# Side-chain replacements in a minibinder against a Prevotella YD repeat-containing protein

The target is a YD repeat-containing protein from an unclassified Prevotella, possibly a single domain of it.

Target sequence: MRKVVFSILLLMSLSANAQQRQISYVETSSSGSWYHVYDTNGKKITTLAQQSVGELIGWSAEIIVTKSGSWYKILDPQGKTLKTMSEQTLGTVISVSGNTFTSRSGNWISIYDKTGRKISSRPAN

Starting binder sequence: LEKFIKKQLKKQIKQLRNLIKLYYRVKKSPKKPGPVRAAERRIKRNIKITIIKIILLIIYLAD

Co-folded model of the target and the binder:
Amino acid sequence: MRKVVFSILLLMSLSANAQQRQISYVETSSSGSWYHVYDTNGKKITTLAQQSVGELIGWSAEIIVTKSGSWYKILDPQGKTLKTMSEQTLGTVISVSGNTFTSRSGNWISIYDKTGRKISSRPAN
Amino acid sequence: LEKFIKKQLKKQIKQLRNLIKLYYRVKKSPKKPGPVRAAERRIKRNIKITIIKIILLIIYLAD
Repeated sequence: MRKVVFSILLLMSLSANAQQRQISYVETSSSGSWYHVYDTNGKKITTLAQQSVGELIGWSAEIIVTKSGSWYKILDPQGKTLKTMSEQTLGTVISVSGNTFTSRSGNWISIYDKTGRKISSRPAN
Repeated sequence: LEKFIKKQLKKQIKQLRNLIKLYYRVKKSPKKPGPVRAAERRIKRNIKITIIKIILLIIYLAD
């Protein structure tokens, strides 16, 4: 690869590193008291207290879902609450993907966006 | 431009160290549901990409 093309490709790839931070991994501390949120560059974004946010249900590159009592919280990668929703409304959150999460309530499987708006629903059977 | 490239090399080396540390944290996880296994694969891929970027930066500076 010629040096000019190589330099342009290298600069373009390095510039892409300025993108919005995404979650690569959420680590639960050994005591269970803390969630350490890491970005795709391996750097810590934040640490969340289990006492503050509740039990970790799941996460994606874009959101974190927790549950405290009968209440689910949808968090951004920095731990800011985007939406709080009752277990009575959602049922059981079964997966988290992209900017959405999926829940099952009775015979219905529903997909919600990170603001808590139902995007779709279908019968479980 | 050379100053920018040297700064980026330092940044990529720090990022590589951070990714390697995270990779071993993920490998040591006692539970490995699908999202954790996917994270392990992605982190490993990002390590490889970062190493390639470091090599390319070094080659450019050795010009």

All structures and binding effects described here are model predictions, and none is an experimental finding.

## Round 1: methionine in place of Gln8, serine in place of Leu22

The template, meaning the best design so far, is initially the starting binder. In its first helix, Gln8 touches target Leu14, while Leu22 rests against target Tyr25, Tyr38 and Gly42. With methionine at 8 and serine at 22, the predicted outcome is a large loss of affinity. The variant cannot be placed reliably on the target. Small, polar serine may leave the two tyrosines uncovered, although the replacements are not tested separately.

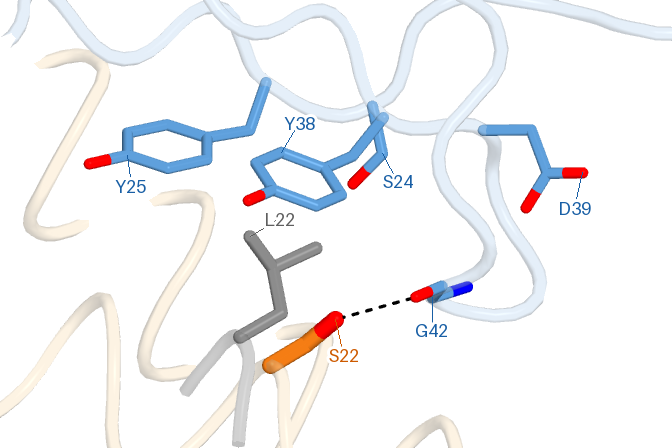
Serine in place of binder Leu22 near target Tyr25, Tyr38 and Gly42, with the old side chain gray, the new one orange and target residues blue. Each close-up shows one of several predicted models, with close polar atoms joined by dashes; the text follows the consensus of the predictions, so the two can differ.

## Round 2: isoleucine in place of Leu22

Isoleucine retains the size and hydrophobicity with which Leu22 meets target Tyr25, Tyr38 and Gly42, but branches closer to the backbone. Binding of this variant is predicted to be far weaker than that of the template. No dependable binding arrangement emerges, so contacts cannot explain the loss. Hydrophobicity alone is apparently insufficient here.

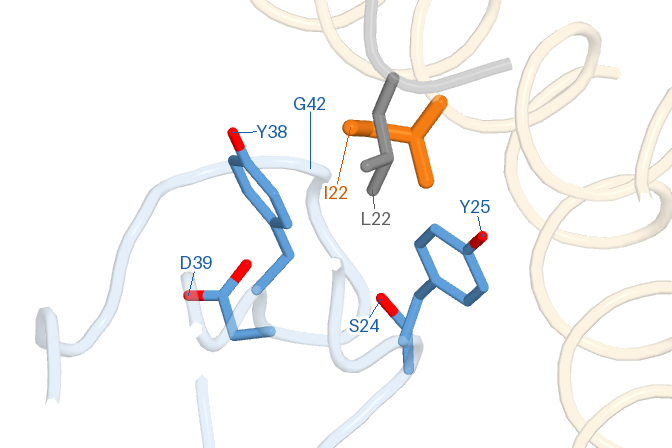
Isoleucine in place of binder Leu22, beside target Tyr25, Tyr38 and Gly42.

## Round 3: asparagine in place of Arg25, phenylalanine in place of Ala39

Binder Arg25, in the first helix, forms a salt bridge with target Glu27. Binder Ala39, in the second, only grazes target Ser24, Tyr25 and Trp59. If asparagine and phenylalanine take their respective places, binding is expected to be much poorer. The model finds no convincing complex. Asparagine cannot preserve the charge pair, and phenylalanine may crowd a space suited to a methyl group; either could be responsible.

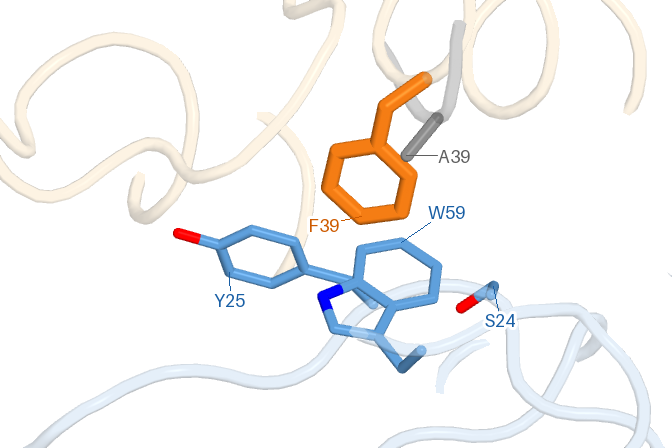
Phenylalanine in place of binder Ala39, overlaid on the earlier design's pose, with target Ser24, Tyr25 and Trp59.

## Round 4: methionine in place of Leu56

Binder Leu56 lies late in the second helix, against target Phe6. For the more flexible methionine, the prediction is essentially no change in affinity. Met56 reaches target Leu10 as well as Phe6, and binder Lys53 gains a hydrogen bond to target Asn17. These additions bring no evident advantage, and the template keeps leucine.

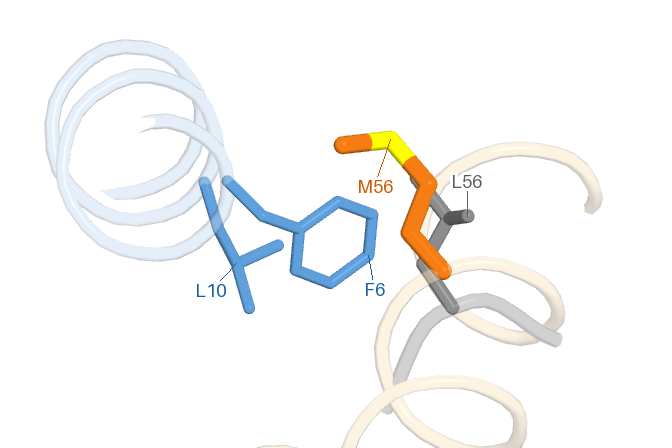
Methionine in place of binder Leu56, with target Phe6 and Leu10.

## Round 5: phenylalanine in place of Leu56

An aromatic ring now takes over from the leucine that touches target Phe6. The variant's computed binding is on par with that of the template. Phe56 retains the same partner, which suggests that this site accepts hydrophobic groups of several shapes without favoring a ring. The template is unchanged.

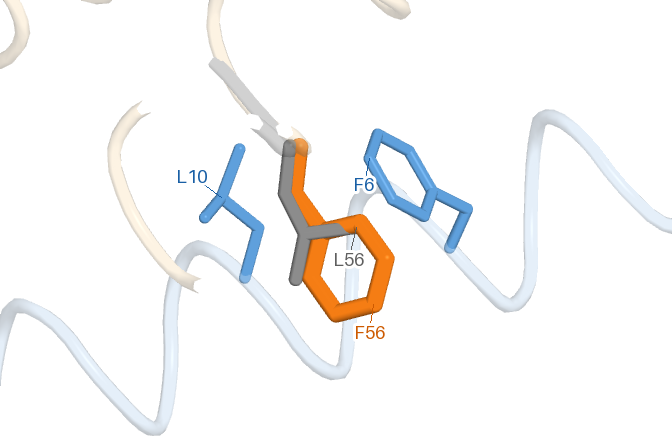
Phenylalanine in place of binder Leu56, with target Phe6 and Leu10.

## Round 6: leucine in place of Pro35

Binder Pro35, near the beginning of the second helix, makes only glancing contact with target Trp59. If leucine is introduced, binding is predicted to be better. Leu35 lies against target Gly58 and Trp59, and binder Ala39 settles onto target Tyr25. The longer nonpolar side chain probably covers strand surface that the compact proline ring cannot reach. This variant becomes the template.

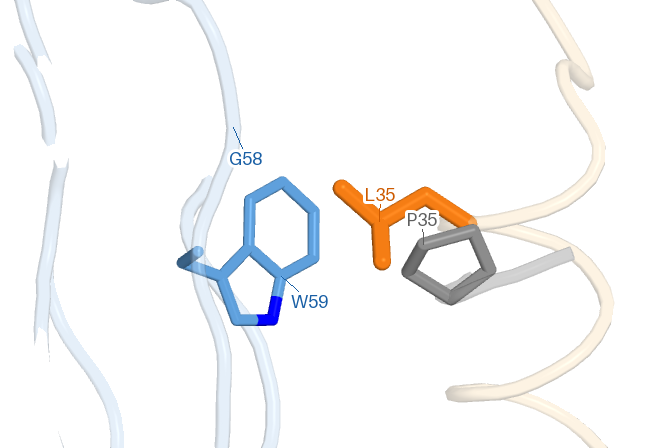
Leucine in place of binder Pro35, beside target Gly58 and Trp59.

## Round 7: methionine in place of Leu1

Leu1, at the binder's amino terminus, has no lasting partner on the target. The predicted result of methionine here is about the same affinity. The new residue is equally unengaged, as might be expected at a loose chain end, and is not retained.

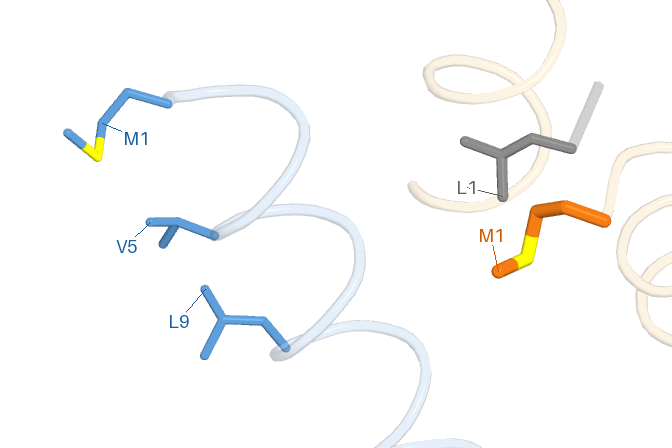
Methionine in place of binder Leu1, with target Met1, Val5 and Leu9.

## Round 8: tyrosine in place of both Gln15 and Asn18

These residues of the binder's first helix face a target loop, Gln15 touching Asn41 and Asn18 touching Gly42. The double tyrosine variant is modelled as binding far more weakly than the template. Its position on the target is unresolved. Two bulky rings may obstruct the close approach that a glycine permits, but neither can be singled out.

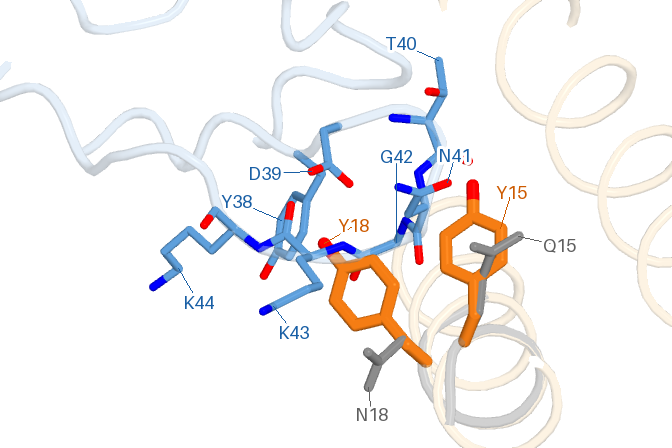
Tyrosines in place of binder Gln15 and Asn18, overlaid on the earlier design's pose, with target residues Tyr38 to Lys44.

## Round 9: tyrosine in place of Leu22

This replacement sets an aromatic ring where leucine meets target Tyr25, Tyr38 and Gly42 in the starting complex. If it is made, binding is expected to be far poorer. Again no trustworthy complex is obtained. The ring may be too large for the site, although size cannot account for the earlier isoleucine result. Leucine stays.

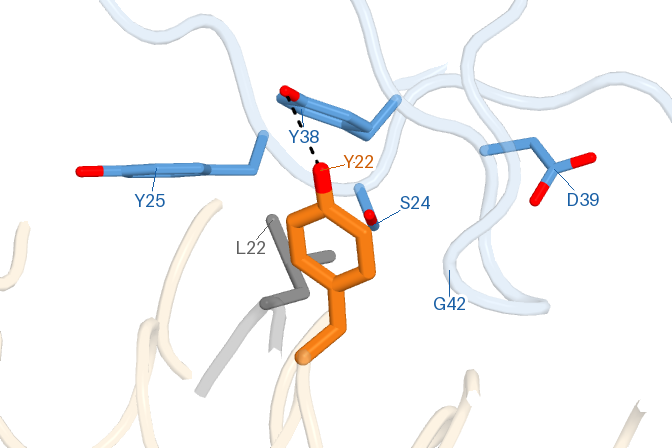
Tyrosine in place of binder Leu22, near target Tyr25, Tyr38 and Gly42.

## Round 10: isoleucine in place of Gln15

Here only the glutamine touching target Asn41 changes, to a shorter, nonpolar isoleucine. The predicted outcome is a gain of affinity. Ile15 has the same partner, so the contacts do not explain the gain. One possibility is that a less flexible side chain fits against the loop without the cost of burying a polar amide. Ile15 joins Leu35 in the template.

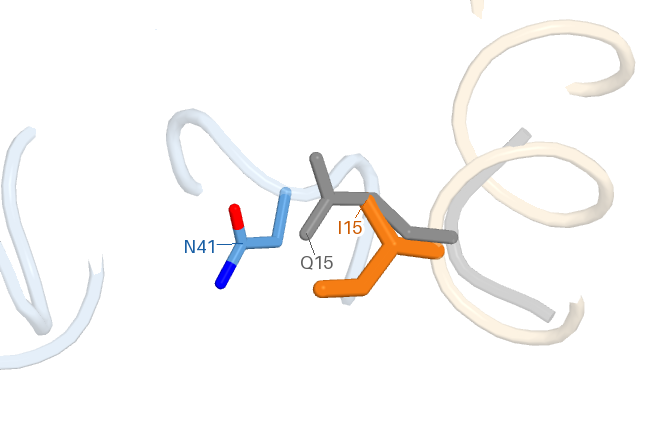
Isoleucine in place of binder Gln15, beside target Asn41.

## Round 11: aspartate in place of Ser29, leucine in place of Arg42

Ser29, in the loop between the binder's helices, brushes target Tyr25, while binder Arg42, in the second helix, makes no persistent contact. With aspartate at 29 and leucine at 42, binding is computed to be stronger than that of the template.

Asp29 hydrogen-bonds to target Tyr25, and binder Leu42 and Ile43 both come to rest against target Ser24. A carboxylate is a good acceptor for a tyrosine hydroxyl, and leucine is easier to bury than a charged arginine. Either or both could underlie the gain, and the pair is carried forward.

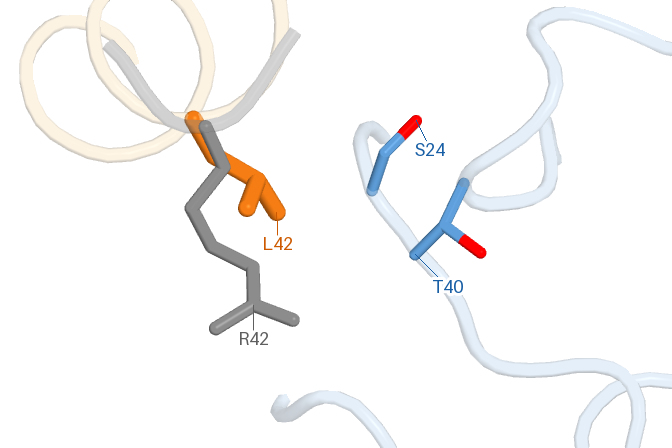
Leucine in place of binder Arg42, with target Ser24 and Thr40.

## Round 12: methionine in place of Leu35

Binder Leu35 covers target Gly58 and Trp59. If unbranched methionine takes its place, binding is expected to be comparable. Both contacts persist, suggesting that nonpolar coverage matters more here than exact shape. The template retains leucine.

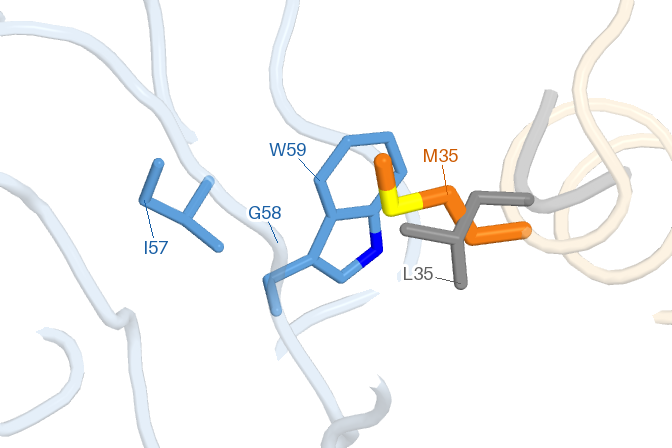
Methionine in place of binder Leu35, with target Ile57, Gly58 and Trp59.

## Round 13: methionine in place of Leu56

Methionine is tried again in the present template, where binder Leu56 touches target Ile8. No appreciable change in affinity is predicted. Met56 contacts target Phe6 and Leu10 instead. Such an exchange of partners suggests that the target's amino-terminal helix has no firmly fixed position against the binder. Leu56 remains.

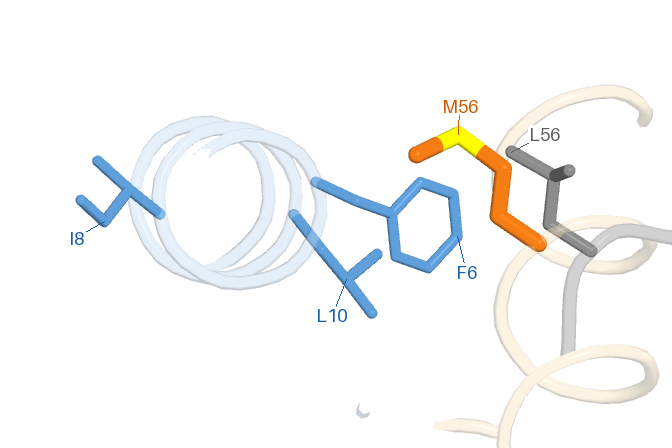
Methionine in place of binder Leu56, with target Phe6, Ile8 and Leu10.

## Round 14: valine in place of Leu22

Binder Leu22 now touches target Tyr38 and Gly42, and valine shortens it by one carbon. Modelled binding of this variant is level with that of the template, which is left as it is. Val22 preserves both contacts. Since valine branches as isoleucine does, branching alone cannot explain the loss in round 2. Valine's smaller size may help, or the contacts gained since then may make the site more forgiving.

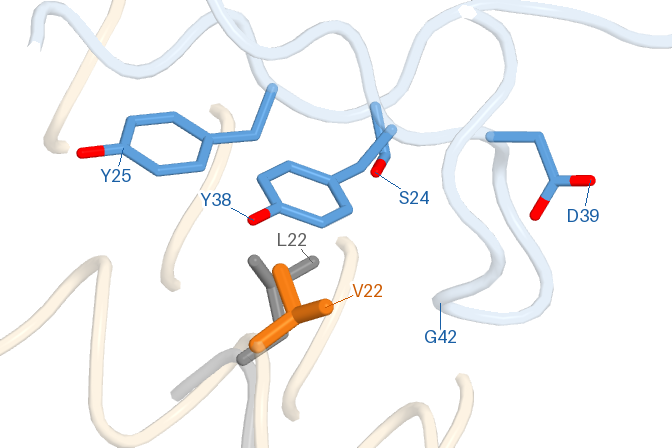
Valine in place of binder Leu22, near target Tyr25, Tyr38 and Gly42.

## Round 15: tyrosine in place of Leu1

In this template, binder Leu1 just skims target Leu9. If tyrosine occupies the position, binding is predicted to be similar. The ring finds no stable partner, consistent with a terminus that contributes little, and it is not adopted.

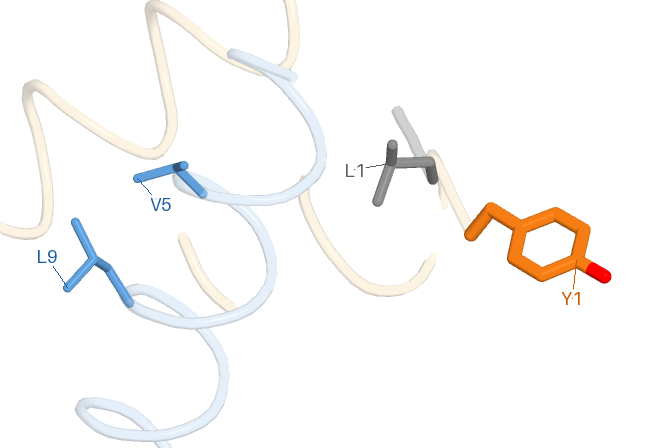
Tyrosine in place of binder Leu1, with target Val5 and Leu9.

## Round 16: isoleucine in place of Leu35

The leucine facing target Gly58 and Trp59 is exchanged for its isomer. The computed outcome is virtually unchanged affinity. Ile35 keeps both partners, as methionine does, so the patch appears to accept several medium-sized nonpolar side chains. Leucine is kept.

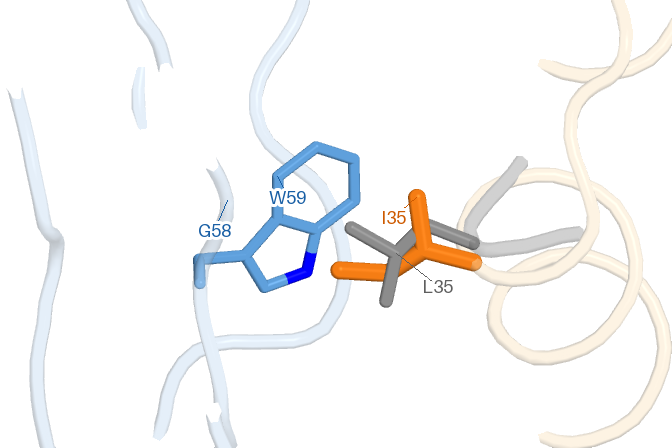
Isoleucine in place of binder Leu35, beside target Gly58 and Trp59.

## The final design

The best design overall is that of round 11, carrying Ile15, Asp29, Leu35 and Leu42. It is predicted to bind far better than the starting binder, and its interface is modelled with confidence.

Final binder sequence: LEKFIKKQLKKQIKILRNLIKLYYRVKKDPKKPGLVRAAERLIKRNIKITIIKIILLIIYLAD

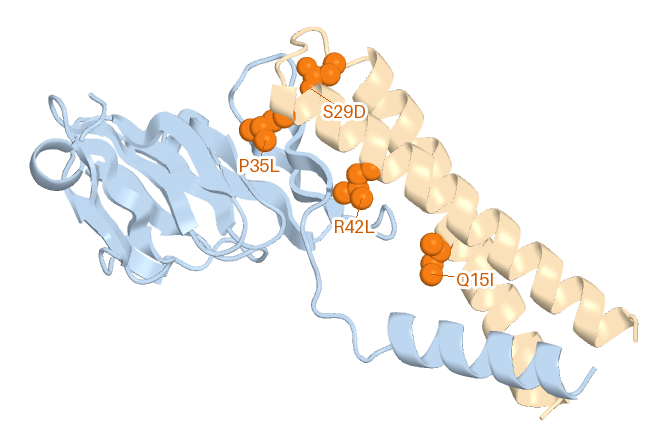
The whole final complex, with the target pale blue, the binder pale orange and side chains that differ from the start as orange spheres.

## What the target wants from a binder

The predictions favor nonpolar coverage of the target's strands and adjoining loop. Binder position 35 suits leucine, methionine or isoleucine against target Gly58 and Trp59, with proline less favorable. Binder Ile15 and Leu19 meet target Asn41, while binder Val26, Val36 and Ala39 gather around target Tyr25. Position 22, facing target Tyr38 and Gly42, is safest as leucine, although valine is tolerated in the final template.

Polar contacts complete this surface: binder Arg25 pairs with target Glu27 and hydrogen-bonds to target Tyr38, and binder Asn46 bonds to the backbone of target Thr40. Binder Asp29 and Leu42, engaging target Tyr25 and Ser24 respectively, are supported only as a pair.

The predictions argue against isoleucine or tyrosine at binder position 22, at least in the earlier templates. They also disfavor three combinations: Met8 with Ser22, Asn25 with Phe39, and Tyr15 with Tyr18. The replacements tried at binder positions 1 and 56, near the target's amino-terminal helix, offer no predicted benefit.